How do you grip a helical surface where acids, bases and greasy side chains sit side by side? Burying a charge means replacing the water around it with suitable polar partners, while the hydrophobic patch next door needs a close-fitting nonpolar cover. That is the problem posed by this site on a DNA-binding helix-turn-helix protein from Leptospira.

The target sequence, which may be one domain of the protein: MSSKKNQSVDQIIAKWDDCLEAEELDKRILTDYIREFVESKRGNQALLARESGIDPIVITQLLKQIQNPSFERILQLSKTVQKLIKY

The starting binder, an antibody Fv: VH: QVQLVQSGAEVKKPGASVKVSCKASGYTDTGYFIHWVRQAPGQGLEWIGYITTGEGYTYYNQKFKNRVTMTRDTSTSTAYMELSRLRSEDTAVYYCARQEFGLNFLSRAFDIWGQGTTLTVSS VL: DIQMTQSPSSLSASVGDRVTITCKASQSLTHYGVSFLNWYQQKPGKAPKLLIYAASNLESGVPSRFSGSGSGTDFTLTISPVQAEDFATYYCQQTLQSTPTFGAGTKLELK

Computed backbone of the complex, before any changes:
């Protein structure tokens, strides 16, 4: 019978390993989501920048894969895209 | 209703460059990924890279990164792939293919293909 | 890169047969219940044609005798019943990674 202390620590470690693997893939999927919005209509990158409050240069760098953006940044942009395509 | 029409066959010598065009008919202002895929005689499919038709973002297979350049002309709805420093191993049919943008990103499938451009590289 | 292994490399069938083609990925292609696996048909001298997207979804205009199934690392394309126009080479493709990769192909020949 494994220790309850060891099971809890092992489960936390496994969860964070899964989260890190999922985070990388989710960032790529959400980046593609943001790219699709930007590409769907001329001017959408400027609109996204205005509505999100994020500098257009930062959006360009994200879409060119020049830097590894934070999950928070990608999520903020993704939520802004959702709002814009709904309304 | 969208069709991709590619430029005609090319015969080149080693060391030369080739530029293949891929024109979309029935195109709107909606952006797409245009992928390039090649197939050597009797072989399978090899992905080269993509360009987005709106903003022109590119991503290349590392195998070709130093020899391939993809561009597009939004006014003519045409994508281009240029491959330099050609070798006999570059003899293949080169296809362009569309990946449609979708809200779900479910497949990233290539739903429309050009007819292919045959490149022969020989001395 | 994710490696895609197709089997068999070739097979023979008669019109009316049920044919199953398999594709195995070196790592799972399934994320949040979506499988990034597509199937293409290619006839000699022609461009590939999309048949199935996201493992099991039939592309518009493709006959219902084609079906796809599977998840994780193991996927199948089923043709039932095989028709004369179905003799071709079939490719699977993963699109999970930014660099998509294709299987080596399965050639379906008339017996």
């Amino acid at each position: 019978m494994s220790s309850k202390k060891n099971q809890s620590v092992d489960q936390i470690i496994a969860k964070w390993d899964d989260c890190l693997e999922a985070e990388e893939l989710d960032k790529r999927i959400l980046t593609d989501y943001i790219r699709e919005f930007v590409e769907s209509k001329r001017g959408n990158q400027a609109l996204l920048a205005r509505e999100s409050g994020i500098d257009p240069i930062v959006i360009t760098q994200l879409l060119k894969q020049i830097q590894n953006p934070s999950f928070e940044r990608i999520l903020q942009l993704s939520k802004t895209v959702q709002k814009l395509i709904k309304y | 209703q969208v069709q991709l029409v590619q430029s005609g066959a090319e015969v080149k010598k080693p060391g030369a460059s080739v530029k293949v065009s891929c024109k979309a008919s029935g195109y709107t202002d909606t952006g797409y990924f245009i992928h390039w895929v090649r197939q050597a005689p009797g072989q399978g499919l090899e992905w080269i890279g993509y360009i987005t038709t709106g903003e022109g973002y590119t991503y290349y297979n590392q195998k070709f990164k130093n020899r391939v350049t993809m561009t597009r002309d939004t006014s003519t709805s045409t994508a281009y792939m240029e491959l330099s420093r050609l070798r006999s191993e570059d003899t293949a049919v080169y296809y362009c293919a569309r990946q449609e943008f979708g809200l779900n990103f479910l497949s990233r499938a290539f739903d429309i293909w050009g007819q292919g451009t045959t490149l022969t590289v020989s001395s | 890169d994710i490696q895609m292994t197709q089997s068999p490399s070739s097979l023979s069938a008669s019109v009316g047969d049920r044919v199953t083609i398999t594709c195995k990925a070196s790592q799972s292609l399934t994320h949040y219940g979506v499988s990034f696996l597509n199937w293409y048909q290619q006839k000699p001298g022609k461009a590939p044609k999309l048949l199935i997207y996201a493992a099991s979804n039939l592309e518009s205009g493709v006959p219902s005798r084609f079906s796809g199934s599977g998840s994780g690392t193991d996927f199948t394309l089923t043709i039932s019943p095989v028709q004369a126009e179905d003799f071709a080479t079939y490719y699977c493709q993963q699109t999970l990674q930014s660099t998509p990769t294709f299987g080596a192909g399965t050639k379906l020949e008339l017996k």

All structures and outcomes here are computed predictions, and nothing is measured at the bench. Residues are numbered sequentially along each chain, not by an antibody scheme. Each design is compared with the parent, meaning the best design so far.

Q: What is the effect of heavy-chain E55R on affinity for the target?

A: Predicted affinity decreases. In the parent, Glu55 of CDR-H2 lies against target Glu39 and hydrogen-bonds to it through the backbone. Arginine sounds like a natural partner for that acid, but this design has no reliable pose, so contacts cannot explain the loss.

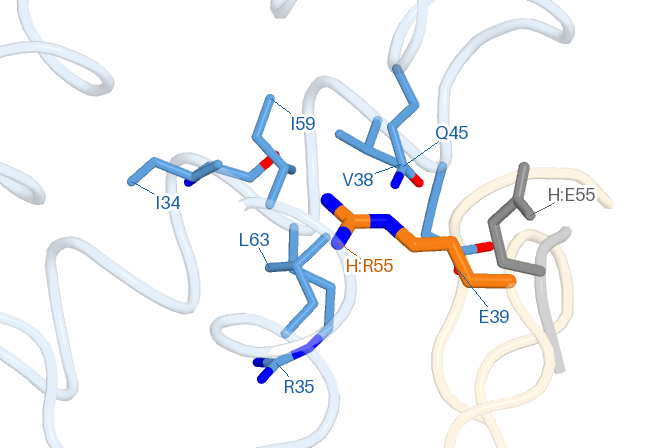
Heavy-chain E55R overlaid on the parent's pose near target Val38, Glu39 and Gln45, with the old side chain gray, the new one orange and the target's residues blue. These views use one predicted model apiece and draw its polar contacts as dashes; a bond that most other predictions lack is treated as absent in the text.

Q: Is light-chain H31Y likely to strengthen binding?

A: No, it is predicted to be neutral. Both rings at this CDR-L1 position cover target Leu25 and Ile29 and hydrogen-bond to Asp26. Tyrosine adds a bond to the Asp26 backbone, but light-chain Tyr32 loses its own bond to that residue, which may even out the trade.

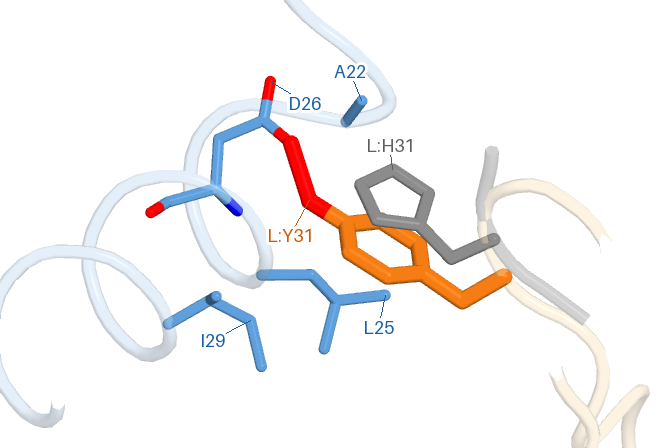
Light-chain H31Y beside target Leu25, Asp26 and Ile29.

Q: Does the heavy-chain R108L variant enhance binding?

A: No, modelled binding is essentially unaltered. Arg108 in CDR-H3 forms a salt bridge with target Asp32, whereas leucine finds no lasting partner. The bridge seems dispensable here, perhaps offset by a new backbone hydrogen bond from light-chain Leu96 to target Arg28.

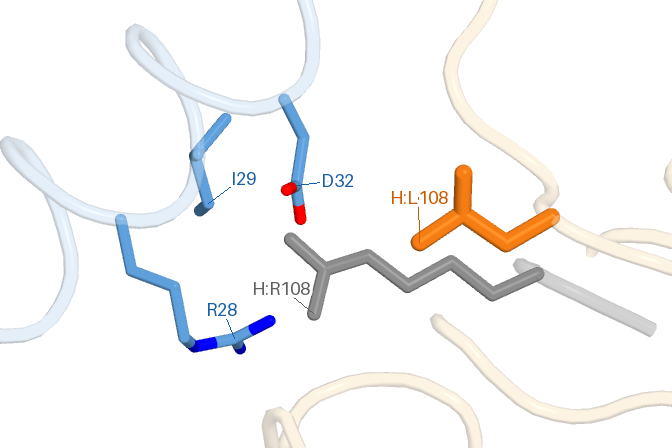
Heavy-chain R108L beside target Arg28, Ile29 and Asp32.

Q: How does heavy-chain E55Y/F101Y/F105D affect affinity?

A: Computed affinity falls. The parent's Glu55 meets target Glu39, its Phe101 rests on target Glu36 and Glu39, and its Phe105 covers target Asp32 and Tyr33. An aspartate next to Asp32 could be repelled, but the pose is uncertain and no single mutation can take the blame.

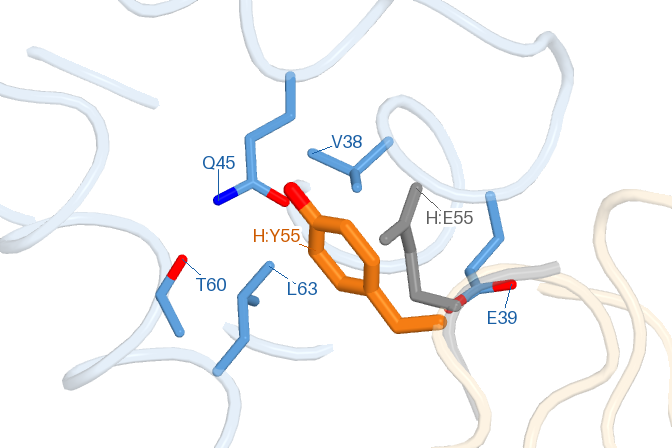
Heavy-chain E55Y overlaid on the parent's pose near target Val38, Glu39 and Gln45.

Q: Is light-chain H31V likely to tighten binding?

A: No, it is predicted to weaken it, and no dependable pose emerges. Valine cannot reproduce histidine's hydrogen bond to target Asp26 and has less reach toward Leu25 and Ile29. Since tyrosine is tolerated, this position seems to prefer a ring with a polar group.

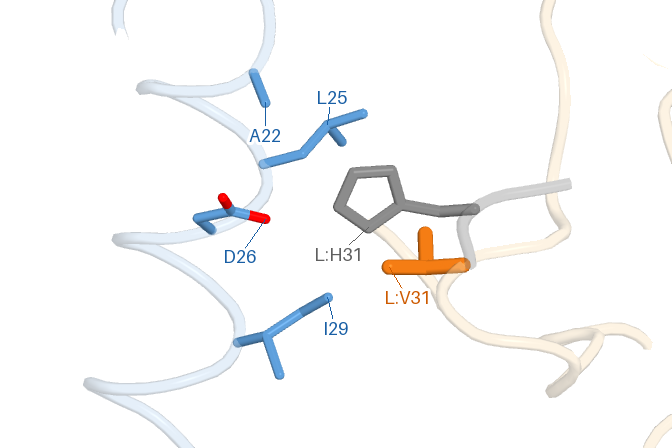
Light-chain H31V beside target Leu25, Asp26 and Ile29.

Q: Does heavy-chain T52Y improve binding?

A: No, it reduces predicted binding. Thr52 in CDR-H2 tucks against target Glu39 and hydrogen-bonds to it. Tyrosine carries its hydroxyl much farther out and may crowd the loop, though the design cannot be placed well enough to confirm that.

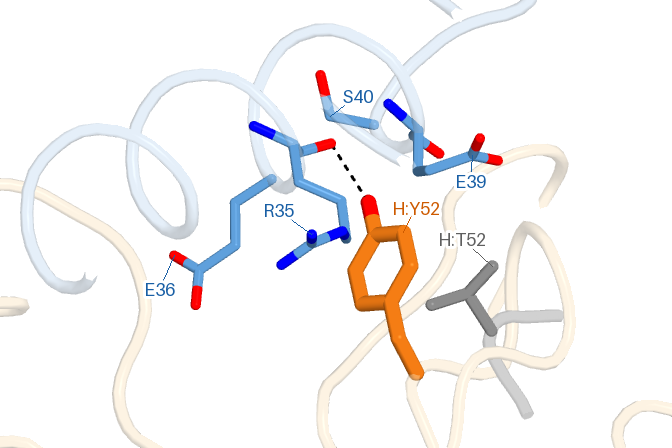
Heavy-chain T52Y beside target Arg35, Glu36 and Glu39.

Q: What does heavy-chain Y57T/Y59I/F101R do to affinity?

A: Affinity is predicted to drop. The parent's Tyr57 hydrogen-bonds to target Gln45 and leans on Leu63 and Lys64, its Tyr59 grazes target Gln65, and its Phe101 covers target Glu36 and Glu39. Removing all these rings plausibly costs packing, but the new arrangement is unresolved.

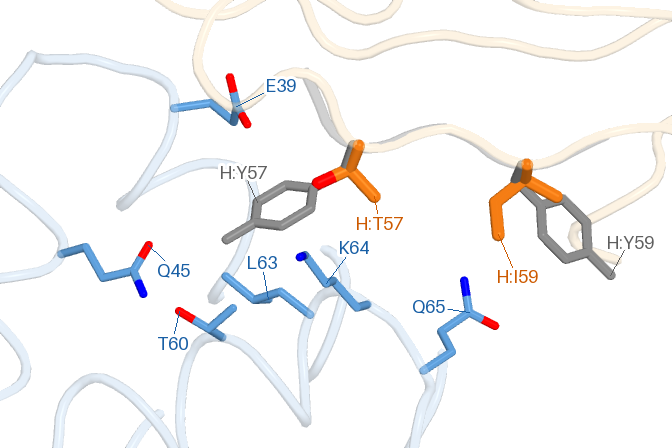
Heavy-chain Y57T/Y59I overlaid on the parent's pose near target Gln45, Leu63, Lys64 and Gln65.

Q: Is heavy-chain R108A likely to strengthen binding?

A: No, weaker binding is expected, with no trustworthy pose. Alanine cannot form the salt bridge to target Asp32, but neither can the tolerated leucine. The difference may be bulk, with a larger side chain helping to support CDR-H3.

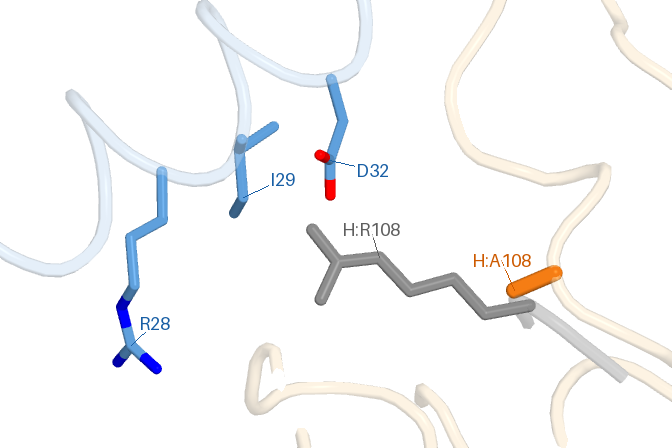
Heavy-chain R108A beside target Arg28, Ile29 and Asp32.

Q: Does the heavy-chain F33Y variant enhance binding?

A: Yes, predicted binding improves greatly, and this design becomes the parent. Phe33 in CDR-H1 rests on target Arg35, while tyrosine lies against target Glu36 and hydrogen-bonds to it. Heavy-chain Tyr57 also gains contact with Arg35. The added hydroxyl probably suits this charged neighbourhood better than a bare ring edge.

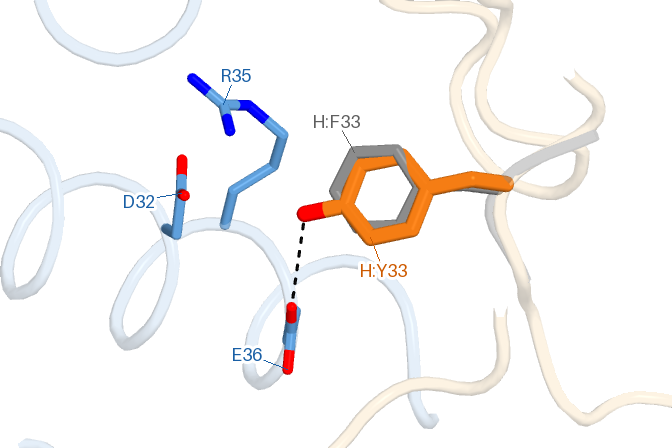
Heavy-chain F33Y beside target Asp32, Arg35 and Glu36.

Q: What is the effect of heavy-chain F101L on affinity?

A: There is no discernible predicted effect, so the parent stays. Leucine keeps this CDR-H3 position's contacts with target Glu36 and Glu39 and adds Ser40. Heavy-chain Tyr33 loses its hydrogen bond to Glu36, suggesting that the new packing compensates or that the bond is only part of that tyrosine's value.

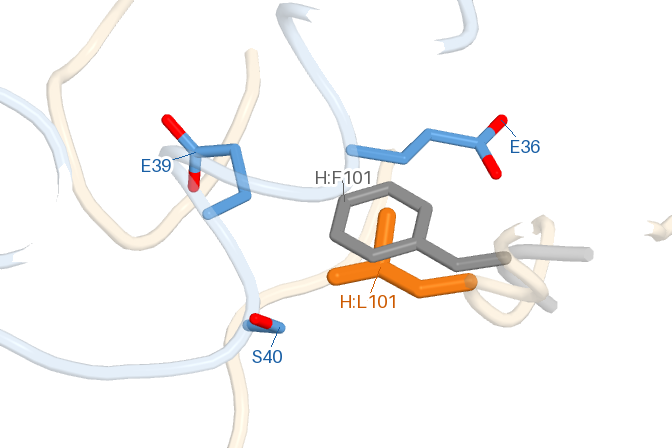
Heavy-chain F101L beside target Glu36, Glu39 and Ser40.

Q: Is heavy-chain G54Y/F101L/G102K likely to strengthen binding?

A: Yes, stronger binding is predicted, and all three mutations carry forward. Tyr54 keeps glycine's backbone hydrogen bond to target Glu39 and adds packing against Glu39, Lys41 and Arg42. Leu101 again reaches target Ser40, while Lys102 gives up glycine's backbone bond to target Glu36 and only brushes it. With F101L neutral alone, the new ring is a plausible contributor, but its effect is not separated from the others here.

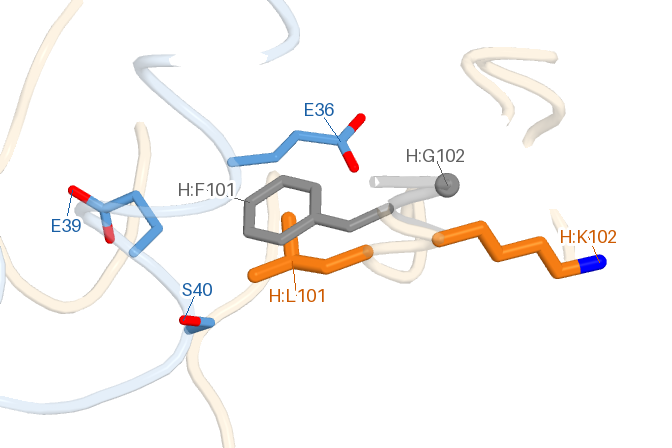
Heavy-chain F101L/G102K beside target Glu36, Glu39 and Ser40.

Q: Does heavy-chain N104P improve binding?

A: Yes, it enhances modelled binding and joins the parent. Asn104 has no stable target contact, and proline only skims target Tyr33. Elsewhere, heavy-chain Gln99 gains a hydrogen bond to target Glu36 and heavy-chain Gly31 pairs backbones with target Ser40, although light-chain Tyr32 loses its bond to target Asp26. Proline restricts backbone rotation, so it may act indirectly by shaping CDR-H3.

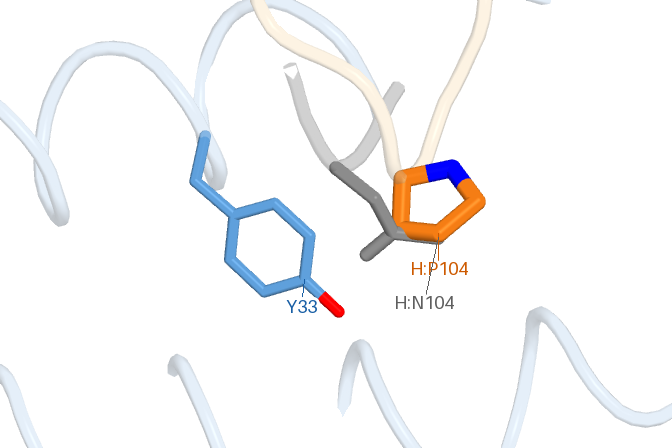
Heavy-chain N104P beside target Tyr33.

Q: How does heavy-chain E55H affect affinity?

A: Predicted affinity decreases sharply. Histidine keeps glutamate's contacts with target Glu39 and Gln45 and even adds a hydrogen bond to Glu39. However, heavy-chain Thr53 loses its backbone bond to Glu39, and heavy-chain Gly31 its bond to target Ser40. The local gain may come at the expense of the surrounding network.

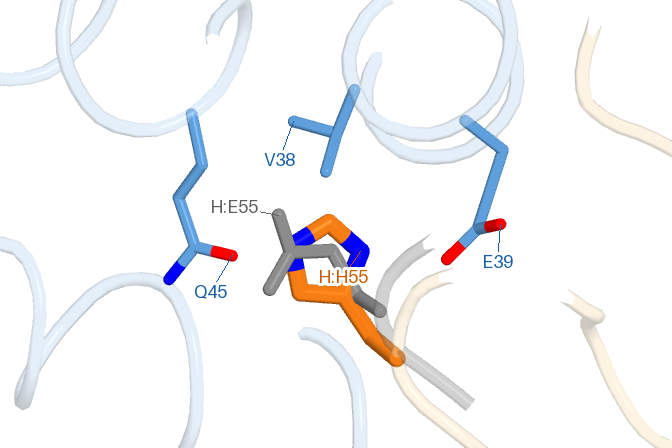
Heavy-chain E55H beside target Val38, Glu39 and Gln45.

Q: Is heavy-chain Y54L/Y57W/L103D likely to tighten binding?

A: No, it is expected to weaken it. Leu54 retains tyrosine's partners, and Trp57 packs more widely but forfeits the hydrogen bond to target Gln45. The parent's Leu103 sits against target Tyr33, Glu36, Phe37 and Ile85, whereas aspartate hardly reaches Glu36. An acid seems ill suited to a greasy patch bordered by another acid, though this design does not isolate it.

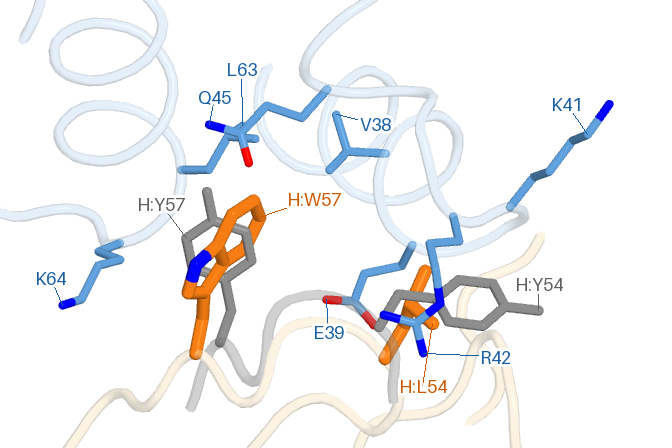
Heavy-chain Y54L/Y57W beside target Glu39, Lys41, Arg42, Gln45 and Leu63.

Q: Does heavy-chain Y54G/R108G with light-chain H31Y enhance binding?

A: No, it greatly reduces computed binding. Heavy-chain Gly54 keeps the backbone bond to target Glu39 but loses the packing on Glu39, Lys41 and Arg42, and Gly108 drops the salt bridge to target Asp32. Light-chain Tyr31 still covers histidine's patch. The two glycines may cost both contact and loop rigidity, in unknown shares.

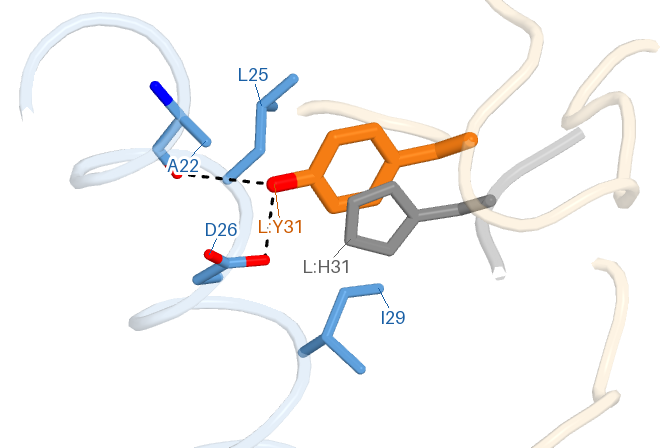
Light-chain H31Y beside target Ala22, Leu25, Asp26 and Ile29.

Q: What does heavy-chain Y54N do to affinity?

A: Predicted affinity falls steeply. Asparagine keeps the backbone bond and contact with target Glu39 but no longer reaches Lys41 or Arg42. This single mutation shows that tyrosine matters here, probably because its broad ring can lie along those long basic side chains.

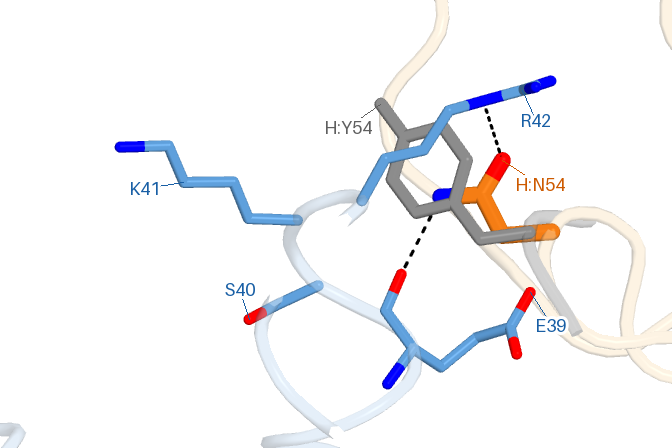
Heavy-chain Y54N beside target Glu39, Lys41 and Arg42.

Q: Is heavy-chain E55Y/Y57E/L103F likely to strengthen binding?

A: No, much weaker binding is predicted. Tyr55 loses the backbone bond to target Glu39, as does heavy-chain Thr53. Glu57 gives up tyrosine's hold on target Arg35, Gln45 and Leu63 and scarcely meets Lys64. Phe103 keeps leucine's contacts and adds target Val81, so the damage more plausibly lies in CDR-H2.

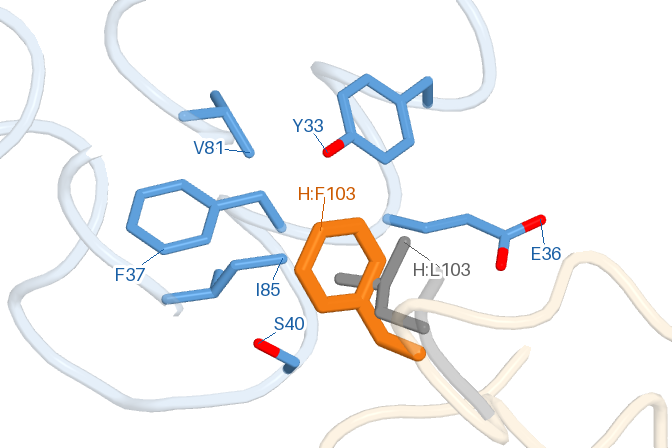
Heavy-chain L103F beside target Tyr33, Phe37, Val81 and Ile85.

Q: Does heavy-chain Y54N/L103F with light-chain L96S improve binding?

A: No, predicted binding is far poorer, and no reliable pose shows why. Y54N is already costly alone. Serine in CDR-L3 would also remove the hydrophobic side chain that light-chain Leu96 sets against target Leu25, while the effect of a ring at heavy-chain 103 remains unclear.

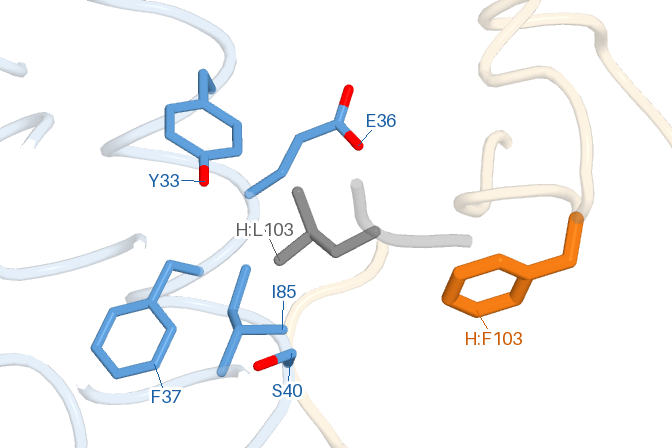
Heavy-chain L103F overlaid on the parent's pose near target Tyr33, Phe37 and Ile85.

The best design in the series carries heavy-chain F33Y/G54Y/F101L/G102K/N104P. Its predicted binding is far better than that of the start, and its interface is modelled with moderate confidence.

Its sequence: VH: QVQLVQSGAEVKKPGASVKVSCKASGYTDTGYYIHWVRQAPGQGLEWIGYITTYEGYTYYNQKFKNRVTMTRDTSTSTAYMELSRLRSEDTAVYYCARQELKLPFLSRAFDIWGQGTTLTVSS VL: DIQMTQSPSSLSASVGDRVTITCKASQSLTHYGVSFLNWYQQKPGKAPKLLIYAASNLESGVPSRFSGSGSGTDFTLTISPVQAEDFATYYCQQTLQSTPTFGAGTKLELK

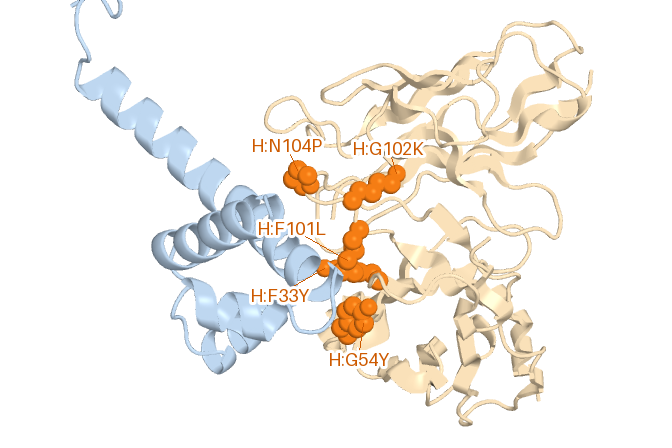
The final complex, with the target pale blue, the binder pale orange and the side chains that differ from the start as orange spheres.

So what does this target want? The predictions favor a CDR-H2 that cradles target Glu39, using a compact heavy-chain Thr52 and the backbone of positions 53 to 55. They also favor heavy-chain tyrosines around that anchor: Tyr33 against target Arg35, Glu36 and Glu39, and Tyr54 against target Lys41 and Arg42. Heavy-chain Tyr57, which reaches target Gln45, Leu63 and Lys64, looks worth keeping too, although it is only changed in combination.

In CDR-H3, the predictions favor proline at 104, accept leucine or phenylalanine at 101, and prefer a sizeable residue such as arginine or leucine at 108. More tentatively, they point to a hydrophobic side chain at 103, facing target Tyr33, Phe37 and Ile85. Light-chain position 31 does best with a polar ring, histidine or tyrosine, that covers target Leu25 and Ile29 while bonding to Asp26.

The changes to avoid, on these predictions, are a bulky ring at heavy-chain 52, small residues at heavy-chain 54 or 108 or light-chain 31, and probably acids at heavy-chain 57, 103 or 105. Simple charge matching is a poor guide as well: heavy-chain Glu55 sits beside a target glutamate, yet every design that replaces it is predicted to bind less well.